Target, a nitrogen fixation-related protein from Methanococcus: MESLKVAIASTDGVNVNMHFGAATHFLIFEIKDNVAEFLEFRENPTKHIKDHTDRWNYALELLKDCGAIFCSRMGDHPKSVLEGKGMKVVMTENTLKDALKEFLTA

Starting antibody Fv: VH: QVQLVQSGAEVKKPGASVKVSCKAFGYIFILYFWHWVRQAPGQGLEWVGWIGPLNDTTNYAQKFQGRVTMTRDTSISTAYMELSRLRSDDTAVYYCARWNGKYTSLDIWGQGTMVTVSS VL: DIQMTQSPSSVSASVGDRVTIACRASESSEDPLNWYQQRPGKAPQLLIYAVDKLESGVPSRFSGSGSGTDFTLTINSLQPEDFATYYCQQRYNTRITFGGGTKLEIK

The predicted pose of the binder on its target:
Amino acid sequence: MESLKVAIASTDGVNVNMHFGAATHFLIFEIKDNVAEFLEFRENPTKHIKDHTDRWNYALELLKDCGAIFCSRMGDHPKSVLEGKGMKVVMTENTLKDALKEFLTA
Amino acid sequence: QVQLVQSGAEVKKPGASVKVSCKAFGYIFILYFWHWVRQAPGQGLEWVGWIGPLNDTTNYAQKFQGRVTMTRDTSISTAYMELSRLRSDDTAVYYCARWNGKYTSLDIWGQGTMVTVSS
Amino acid sequence: DIQMTQSPSSVSASVGDRVTIACRASESSEDPLNWYQQRPGKAPQLLIYAVDKLESGVPSRFSGSGSGTDFTLTINSLQPEDFATYYCQQRYNTRITFGGGTKLEIK
Repeated sequence: MESLKVAIASTDGVNVNMHFGAATHFLIFEIKDNVAEFLEFRENPTKHIKDHTDRWNYALELLKDCGAIFCSRMGDHPKSVLEGKGMKVVMTENTLKDALKEFLTA
Repeated sequence: QVQLVQSGAEVKKPGASVKVSCKAFGYIFILYFWHWVRQAPGQGLEWVGWIGPLNDTTNYAQKFQGRVTMTRDTSISTAYMELSRLRSDDTAVYYCARWNGKYTSLDIWGQGTMVTVSS
Repeated sequence: DIQMTQSPSSVSASVGDRVTIACRASESSEDPLNWYQQRPGKAPQLLIYAVDKLESGVPSRFSGSGSGTDFTLTINSLQPEDFATYYCQQRYNTRITFGGGTKLEIK
């Protein structure tokens, strides 16, 4: 009934395998009624953004409609900023399937 | 370019089963829902069902419940539809199609597989 | 499941004509309506998505409109290559329904 958009830092669509700061794109899923639906890739041109604050601001804007981010690792400052904006941060190296299942049952 | 290539035409007798394959090229196969749609000669499009990503959840149209099984093999980027206990009114072209989640549409279609059921 | 009713079931028109095809859903859906074109002997192709957005490569003479349960596909200045069957489609409760189709014949 209600839906949630989640962003996943993954290069292969199988594993959560990217550090938040290194991710060049995010996979965007919509979760509704415990079914996950892939929506789109969102490009994140991190190598073209030299300033650390500008990178975080770009990512924040890029993901502003998401309620959660899945990545293998994230620095403390970006984590604090995203959580301060109401995003849930899930750091894991599980498969997308297992990570989403665990998230939905927590 | 994303392309869906289906298996070749099949001729079957009533009571048999058929398994149609749909191989995806040029994209990350595992992320997508895959739909199957059939079209009897001279008739309209009829949705058969879908198989979803991640945990292979399926959803079948009511008239096919108990006779259709949709599977996939992600290692070879291939989706399958198996229809059992075939009868003459199952004669149709069977299409696979990729679901676009952002726009809720079937944006890429396979070329179709003709399945003929005759005695 | 919803029922999708297309009208007319067939139409004959001349090159240059304006043709309008209607699609009516038995219930409103949260998901937008889409249109497909199927030329003879070919697989269907997405024509219009999200009610009124043209798929890449679709000529501007095609347009879609509508809301709620009532939708239309319009072809302005009909061309010979527009000879095809047109289907509307919508998702309702994770399931897909197609309209019965409208066969467009060019005089």

The site centers on a target strand where acidic Glu37 and Glu40 lie among the aromatic Phe38 and Phe41, with loops and a helix nearby. CDR-H1 covers both phenylalanines, while CDR-H3 and CDR-L3 make polar contacts with the glutamates.

Binder residues are marked VH or VL and numbered sequentially along each chain; unmarked residues belong to the target. Each candidate is made from the template, the best design so far. All structures and mutation effects are inferred by computation, not measured.

## Candidate 1: VH I28V

VH I28V is expected to leave affinity about the same. Valine rests against Phe41 as isoleucine does, so the extra carbon at this CDR-H1 position seems dispensable. The template keeps isoleucine.

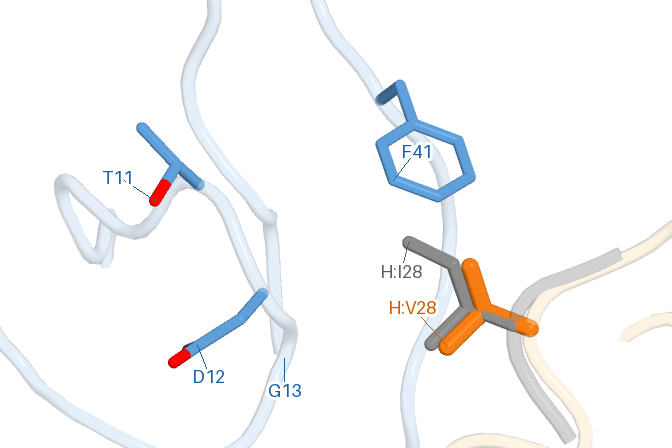
VH I28V beside Gly13 and Phe41, with the old side chain gray, the new one orange and target residues blue. Each close-up shows one of several predicted models, with close polar atoms joined by dashes; the text goes by what most predictions agree on, which may be fewer bonds.

## Candidate 2: VH F33L

The VH F33L variant is predicted to bind about as well as the template. Either side chain lies against Glu37, suggesting that this CDR-H1 contact needs no aromatic ring. Phenylalanine stays.

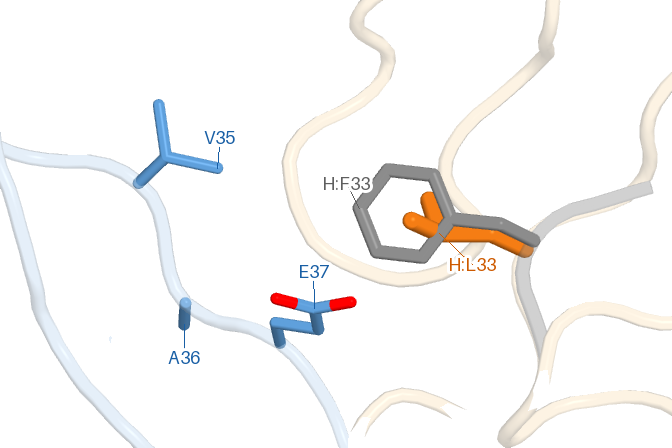
VH F33L with Val35, Ala36 and Glu37.

## Candidate 3: VH G101E

The predicted affinity of VH G101E comes out far behind the template's. The CDR-H3 glycine only grazes Glu37, Phe38 and Leu39, and with glutamate the binder cannot be placed reliably. Crowding and charge repulsion are plausible causes. Glycine stays.

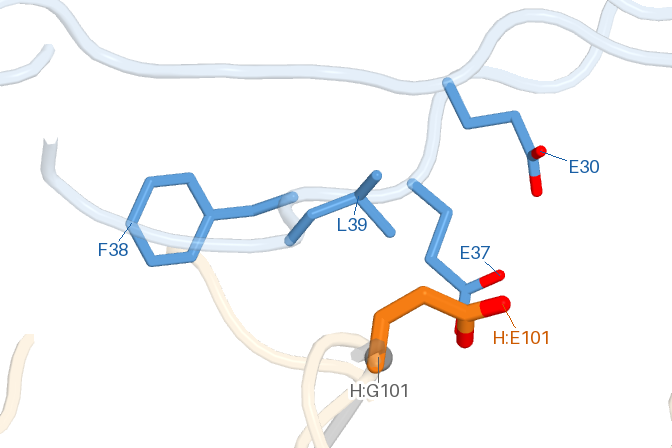
VH G101E laid onto the template's pose, with Glu37, Phe38 and Leu39.

## Candidate 4: VH I28P

With VH I28P in the binder, predicted affinity falls. Isoleucine contacts Phe41, whereas the variant has no dependable pose to inspect. Proline restricts the backbone and may distort CDR-H1. The mutation is dropped.

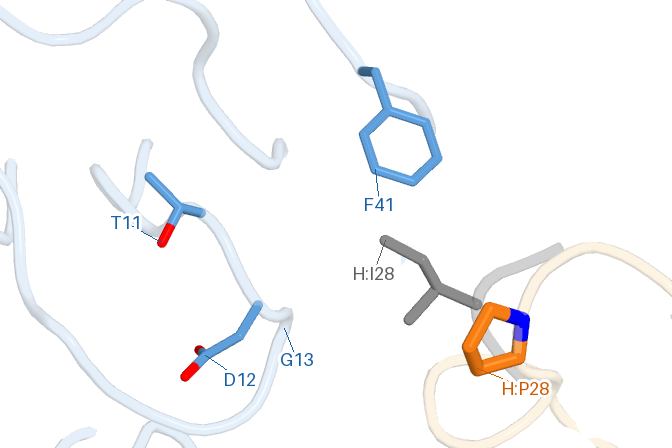
VH I28P with Asp12, Gly13 and Phe41.

## Candidate 5: VH W99K

VH W99K is expected to lower affinity. The CDR-H3 tryptophan donates a hydrogen bond to Glu37. Lysine could in principle pair with that acid, but the variant's pose is uncertain, and charge alone appears not to replace the rigid ring. Tryptophan stays.

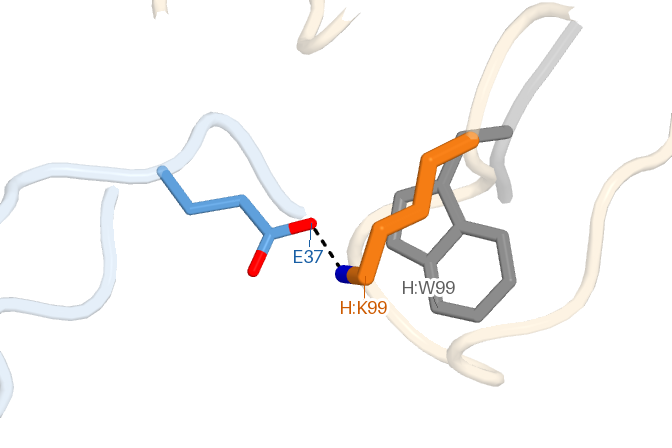
VH W99K with Glu37.

## Candidate 6: VL T94Y

The VL T94Y variant is predicted to bind the target better than the template does. Threonine in CDR-L3 makes no consistent target contact, while tyrosine reaches Val35, which VH Phe33 now touches too. The larger side chain likely helps bury this hydrophobic spot. This becomes the template.

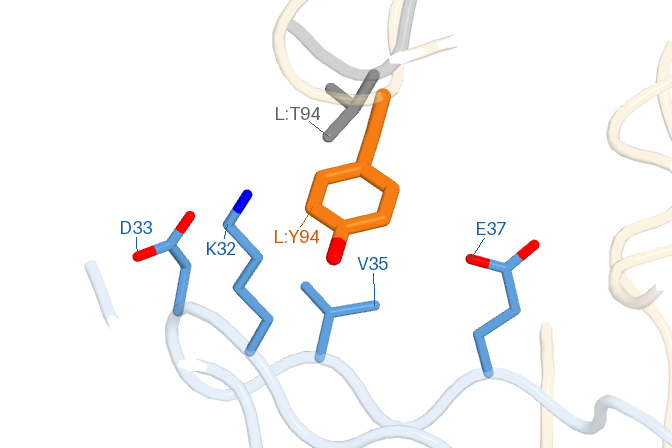
VL T94Y with Lys32, Asp33, Val35 and Glu37.

## Candidate 7: VH G101M

Set against the template, VH G101M comes out far behind in computed affinity. Glycine's light contact with the strand gives way to an unresolved pose. Because methionine is neutral, lack of room or a need for glycine's flexibility would explain both replacements better than charge alone. The template stands.

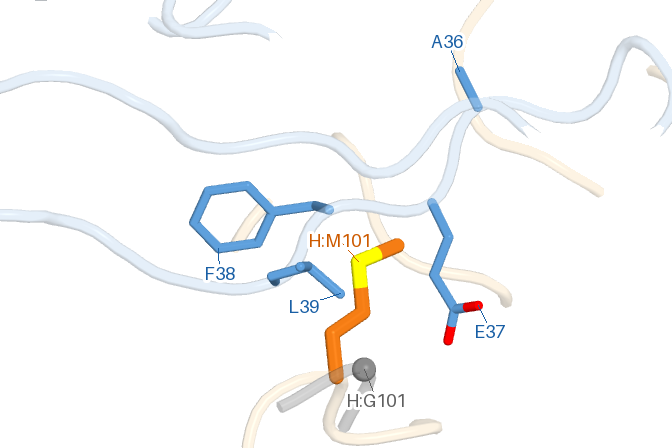
VH G101M laid onto the template's pose, with Ala36 through Leu39.

## Candidate 8: VL Y94I

When VL Y94I goes in, modelled affinity falls. Isoleucine does not hold tyrosine's contact with Val35, presumably because, like threonine, it is too short. Elsewhere, VH Leu31 gains Gly13 and VH Leu54 loses Leu96. Tyrosine stays.

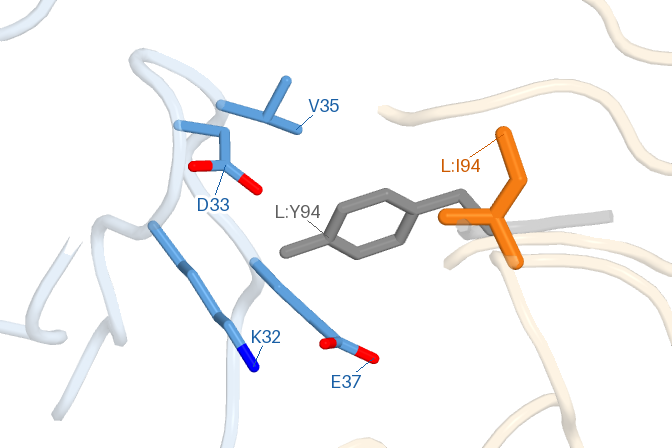
VL Y94I with Lys32, Asp33, Val35 and Glu37.

## Candidate 9: VH N55L

VH N55L is expected to raise affinity sharply. The CDR-H2 asparagine rests on Lys97. Leucine instead settles between Asn34, Val35 and Ala36 on one side and the helix residues Leu100, Lys101 and Leu104 on the other.

VH Trp50 also gains Val35 and VH Leu54 gains Ala36 and Leu100, although VH Lys102 loses its packing against Glu40. Filling a largely nonpolar groove with a nonpolar side chain likely drives the gain. This becomes the template.

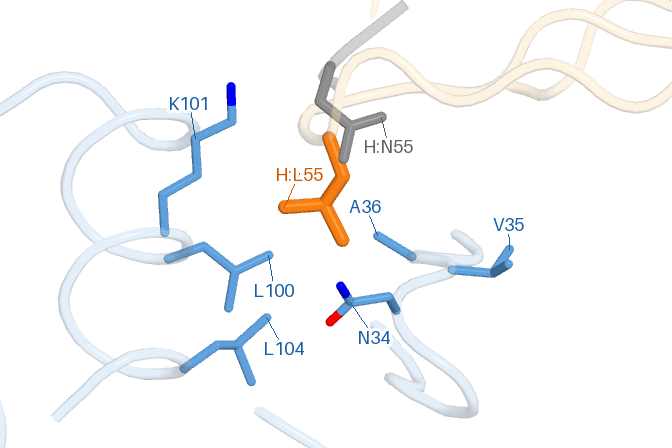
VH N55L, with the old binder laid onto the new pose, beside Val35, Ala36, Leu100 and Leu104.

## Candidate 10: VH T104K

The VH T104K variant and the template are predicted to bind about equally. The CDR-H3 threonine has no stable contact, while lysine forms salt bridges with the target's Glu30 and Glu37. The cost of stripping water from these charges may cancel their attraction. Threonine stays.

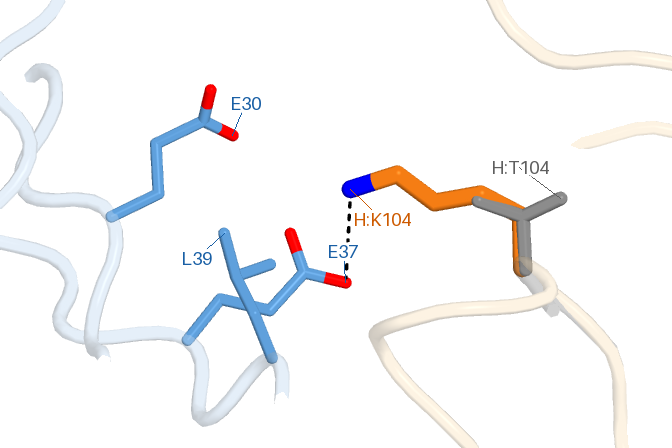
VH T104K with the target's Glu30, Glu37 and Leu39.

## Candidate 11: VH W99L

The predicted affinity of VH W99L trails the template's by a wide margin. Leucine only brushes Glu37 and cannot supply tryptophan's hydrogen bond. VH Lys102 regains packing on Glu40, but VH Leu54 loses Ala36 and Leu100, and VH Leu55 loses Asn34. Together with the lysine result, this suggests that both the ring's shape and its donor matter. Tryptophan stays.

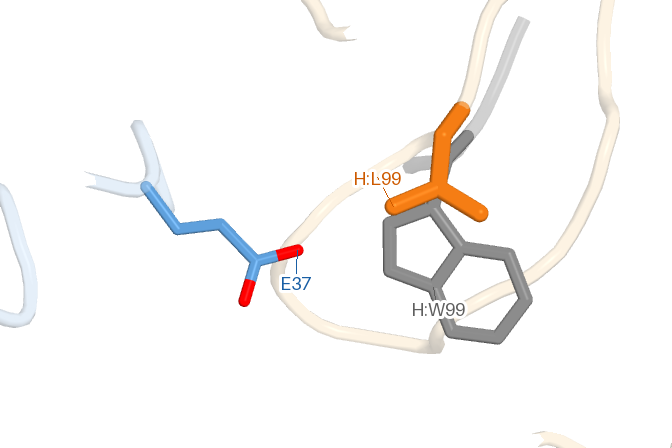
VH W99L with Glu37.

## Candidate 12: VH W34I

With VH W34I in place, predicted affinity rises. Neither residue at this CDR-H1 position touches the target consistently, so the contacts do not explain the gain. An indirect effect on loop shape is possible. This becomes the template.

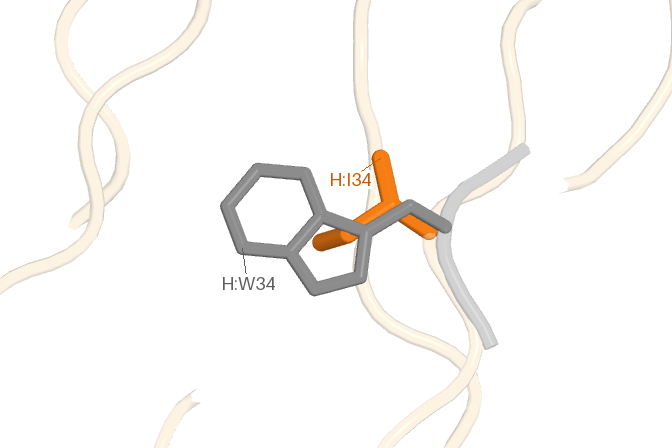
VH W34I, with no target residue close enough to draw.

## Candidate 13: VH L55Y

VH L55Y is expected to lower affinity. Tyrosine gives up leucine's groove contacts, leaning on Lys97 and hydrogen bonding to the backbone of Lys97 and Lys101. VL Glu30 gains a salt bridge to Lys32, but VH Ile30 loses Gly13, VH Trp50 loses Val35 and VH Leu54 loses Ala36. The polar bonds apparently do not repay the lost packing. Leucine stays.

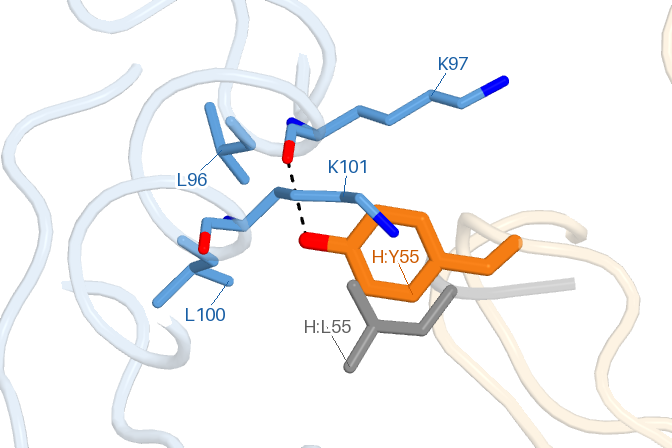
VH L55Y, with the old binder laid onto the new pose, beside Leu96, Lys97, Leu100 and Lys101.

## Candidate 14: VH I28Y

The VH I28Y variant is predicted to bind on a par with the template. Tyrosine preserves the Phe41 contact, while VH Phe33 gains Ala36 and VH Ile30 loses Val14. As with valine, size seems to matter little here. Isoleucine stays.

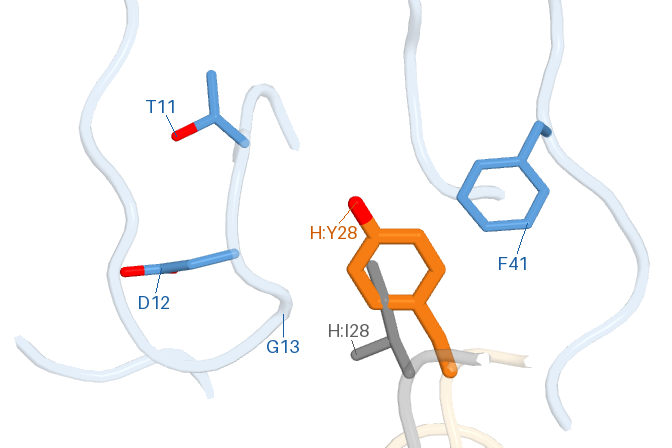
VH I28Y with Asp12, Gly13 and Phe41.

## Candidate 15: VH L54I

The computed affinity of VH L54I comes out behind the template's. Both CDR-H2 side chains touch Phe29, Leu96 and Leu100, but isoleucine trades Ala36 for Lys97. VH Leu55 also loses Asn34 and Val35, and VH Leu31 loses Leu27. Branching closer to the backbone may shift the loop away from the strand. Leucine stays.

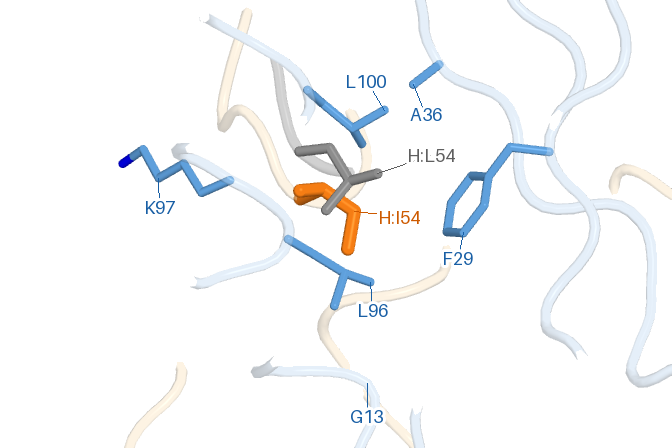
VH L54I with Phe29, Ala36, Leu96, Lys97 and Leu100.

## Candidate 16: VH I30L

When VH I30L is introduced, modelled affinity drops. The CDR-H1 isoleucine sits against the loop residues Gly13 and Val14, which leucine merely skims. VH Leu55 loses Asn34, and VH Lys102 loses its backbone hydrogen bond with Leu39. The two isomers are equal in size, so shape is the likely cause. Isoleucine stays.

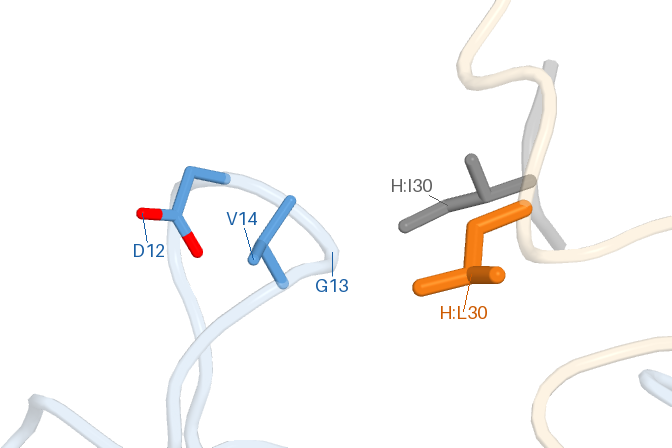
VH I30L with Asp12, Gly13 and Val14.

## Candidate 17: VH G101E

On the current template, VH G101E is expected to lower affinity sharply. Where glycine lightly meets the strand, glutamate presses against the like-charged Glu37. VH Pro53 gains Ala36 and VH Thr57 bonds to the Asn34 backbone, but CDR-H1 loses contacts with Val14, Leu27 and Phe38. Repulsion probably compounds the poor fit suggested by methionine. Glycine stays.

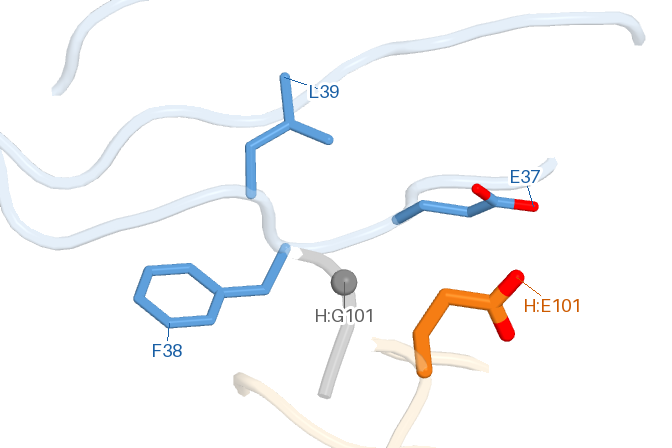
VH G101E with Glu37, Phe38 and Leu39.

## The resulting design

The best design carries VL T94Y, VH N55L and VH W34I, and is predicted to bind far better than the start, with a confidently modelled interface.

Final sequence: VH: QVQLVQSGAEVKKPGASVKVSCKAFGYIFILYFIHWVRQAPGQGLEWVGWIGPLLDTTNYAQKFQGRVTMTRDTSISTAYMELSRLRSDDTAVYYCARWNGKYTSLDIWGQGTMVTVSS VL: DIQMTQSPSSVSASVGDRVTIACRASESSEDPLNWYQQRPGKAPQLLIYAVDKLESGVPSRFSGSGSGTDFTLTINSLQPEDFATYYCQQRYNYRITFGGGTKLEIK

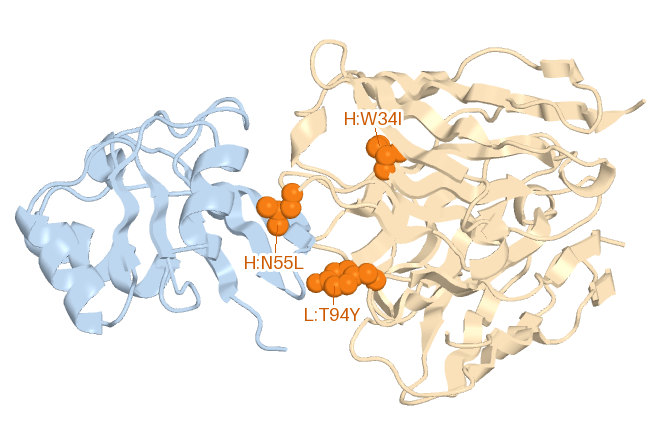
The final complex, with the target pale blue, the binder pale orange and side chains that differ from the start as orange spheres.

## What this target wants

The predictions favor well-fitted hydrophobic side chains between the target's strand and helix, namely leucine at both VH 54 and VH 55. They also favor tyrosine at VL 94, which joins VH Phe33 and VH Trp50 around Val35, and isoleucine at VH 30 against Gly13 and Val14. Isoleucine is preferred to tryptophan at VH 34 despite making no steady contact.

Near Glu37, the predictions favor a hydrogen-bonding tryptophan at VH 99 and glycine at VH 101. VH Leu31 and VH Tyr32 cover Phe38, and salt bridges join VL Arg91 to Glu37, VH Lys102 to Glu40, and VH Asp56 to Lys97 and Lys101, though no candidate tests these residues.

VH 28 tolerates valine or tyrosine and VH 33 tolerates leucine, while extra salt bridges from VH 104 bring no predicted gain. The predictions disfavor proline at VH 28, polar residues at VH 55, altered branching at VH 30 or VH 54, shorter side chains at VL 94 and, most strongly, losing the VH 99 tryptophan or adding a long side chain at VH 101.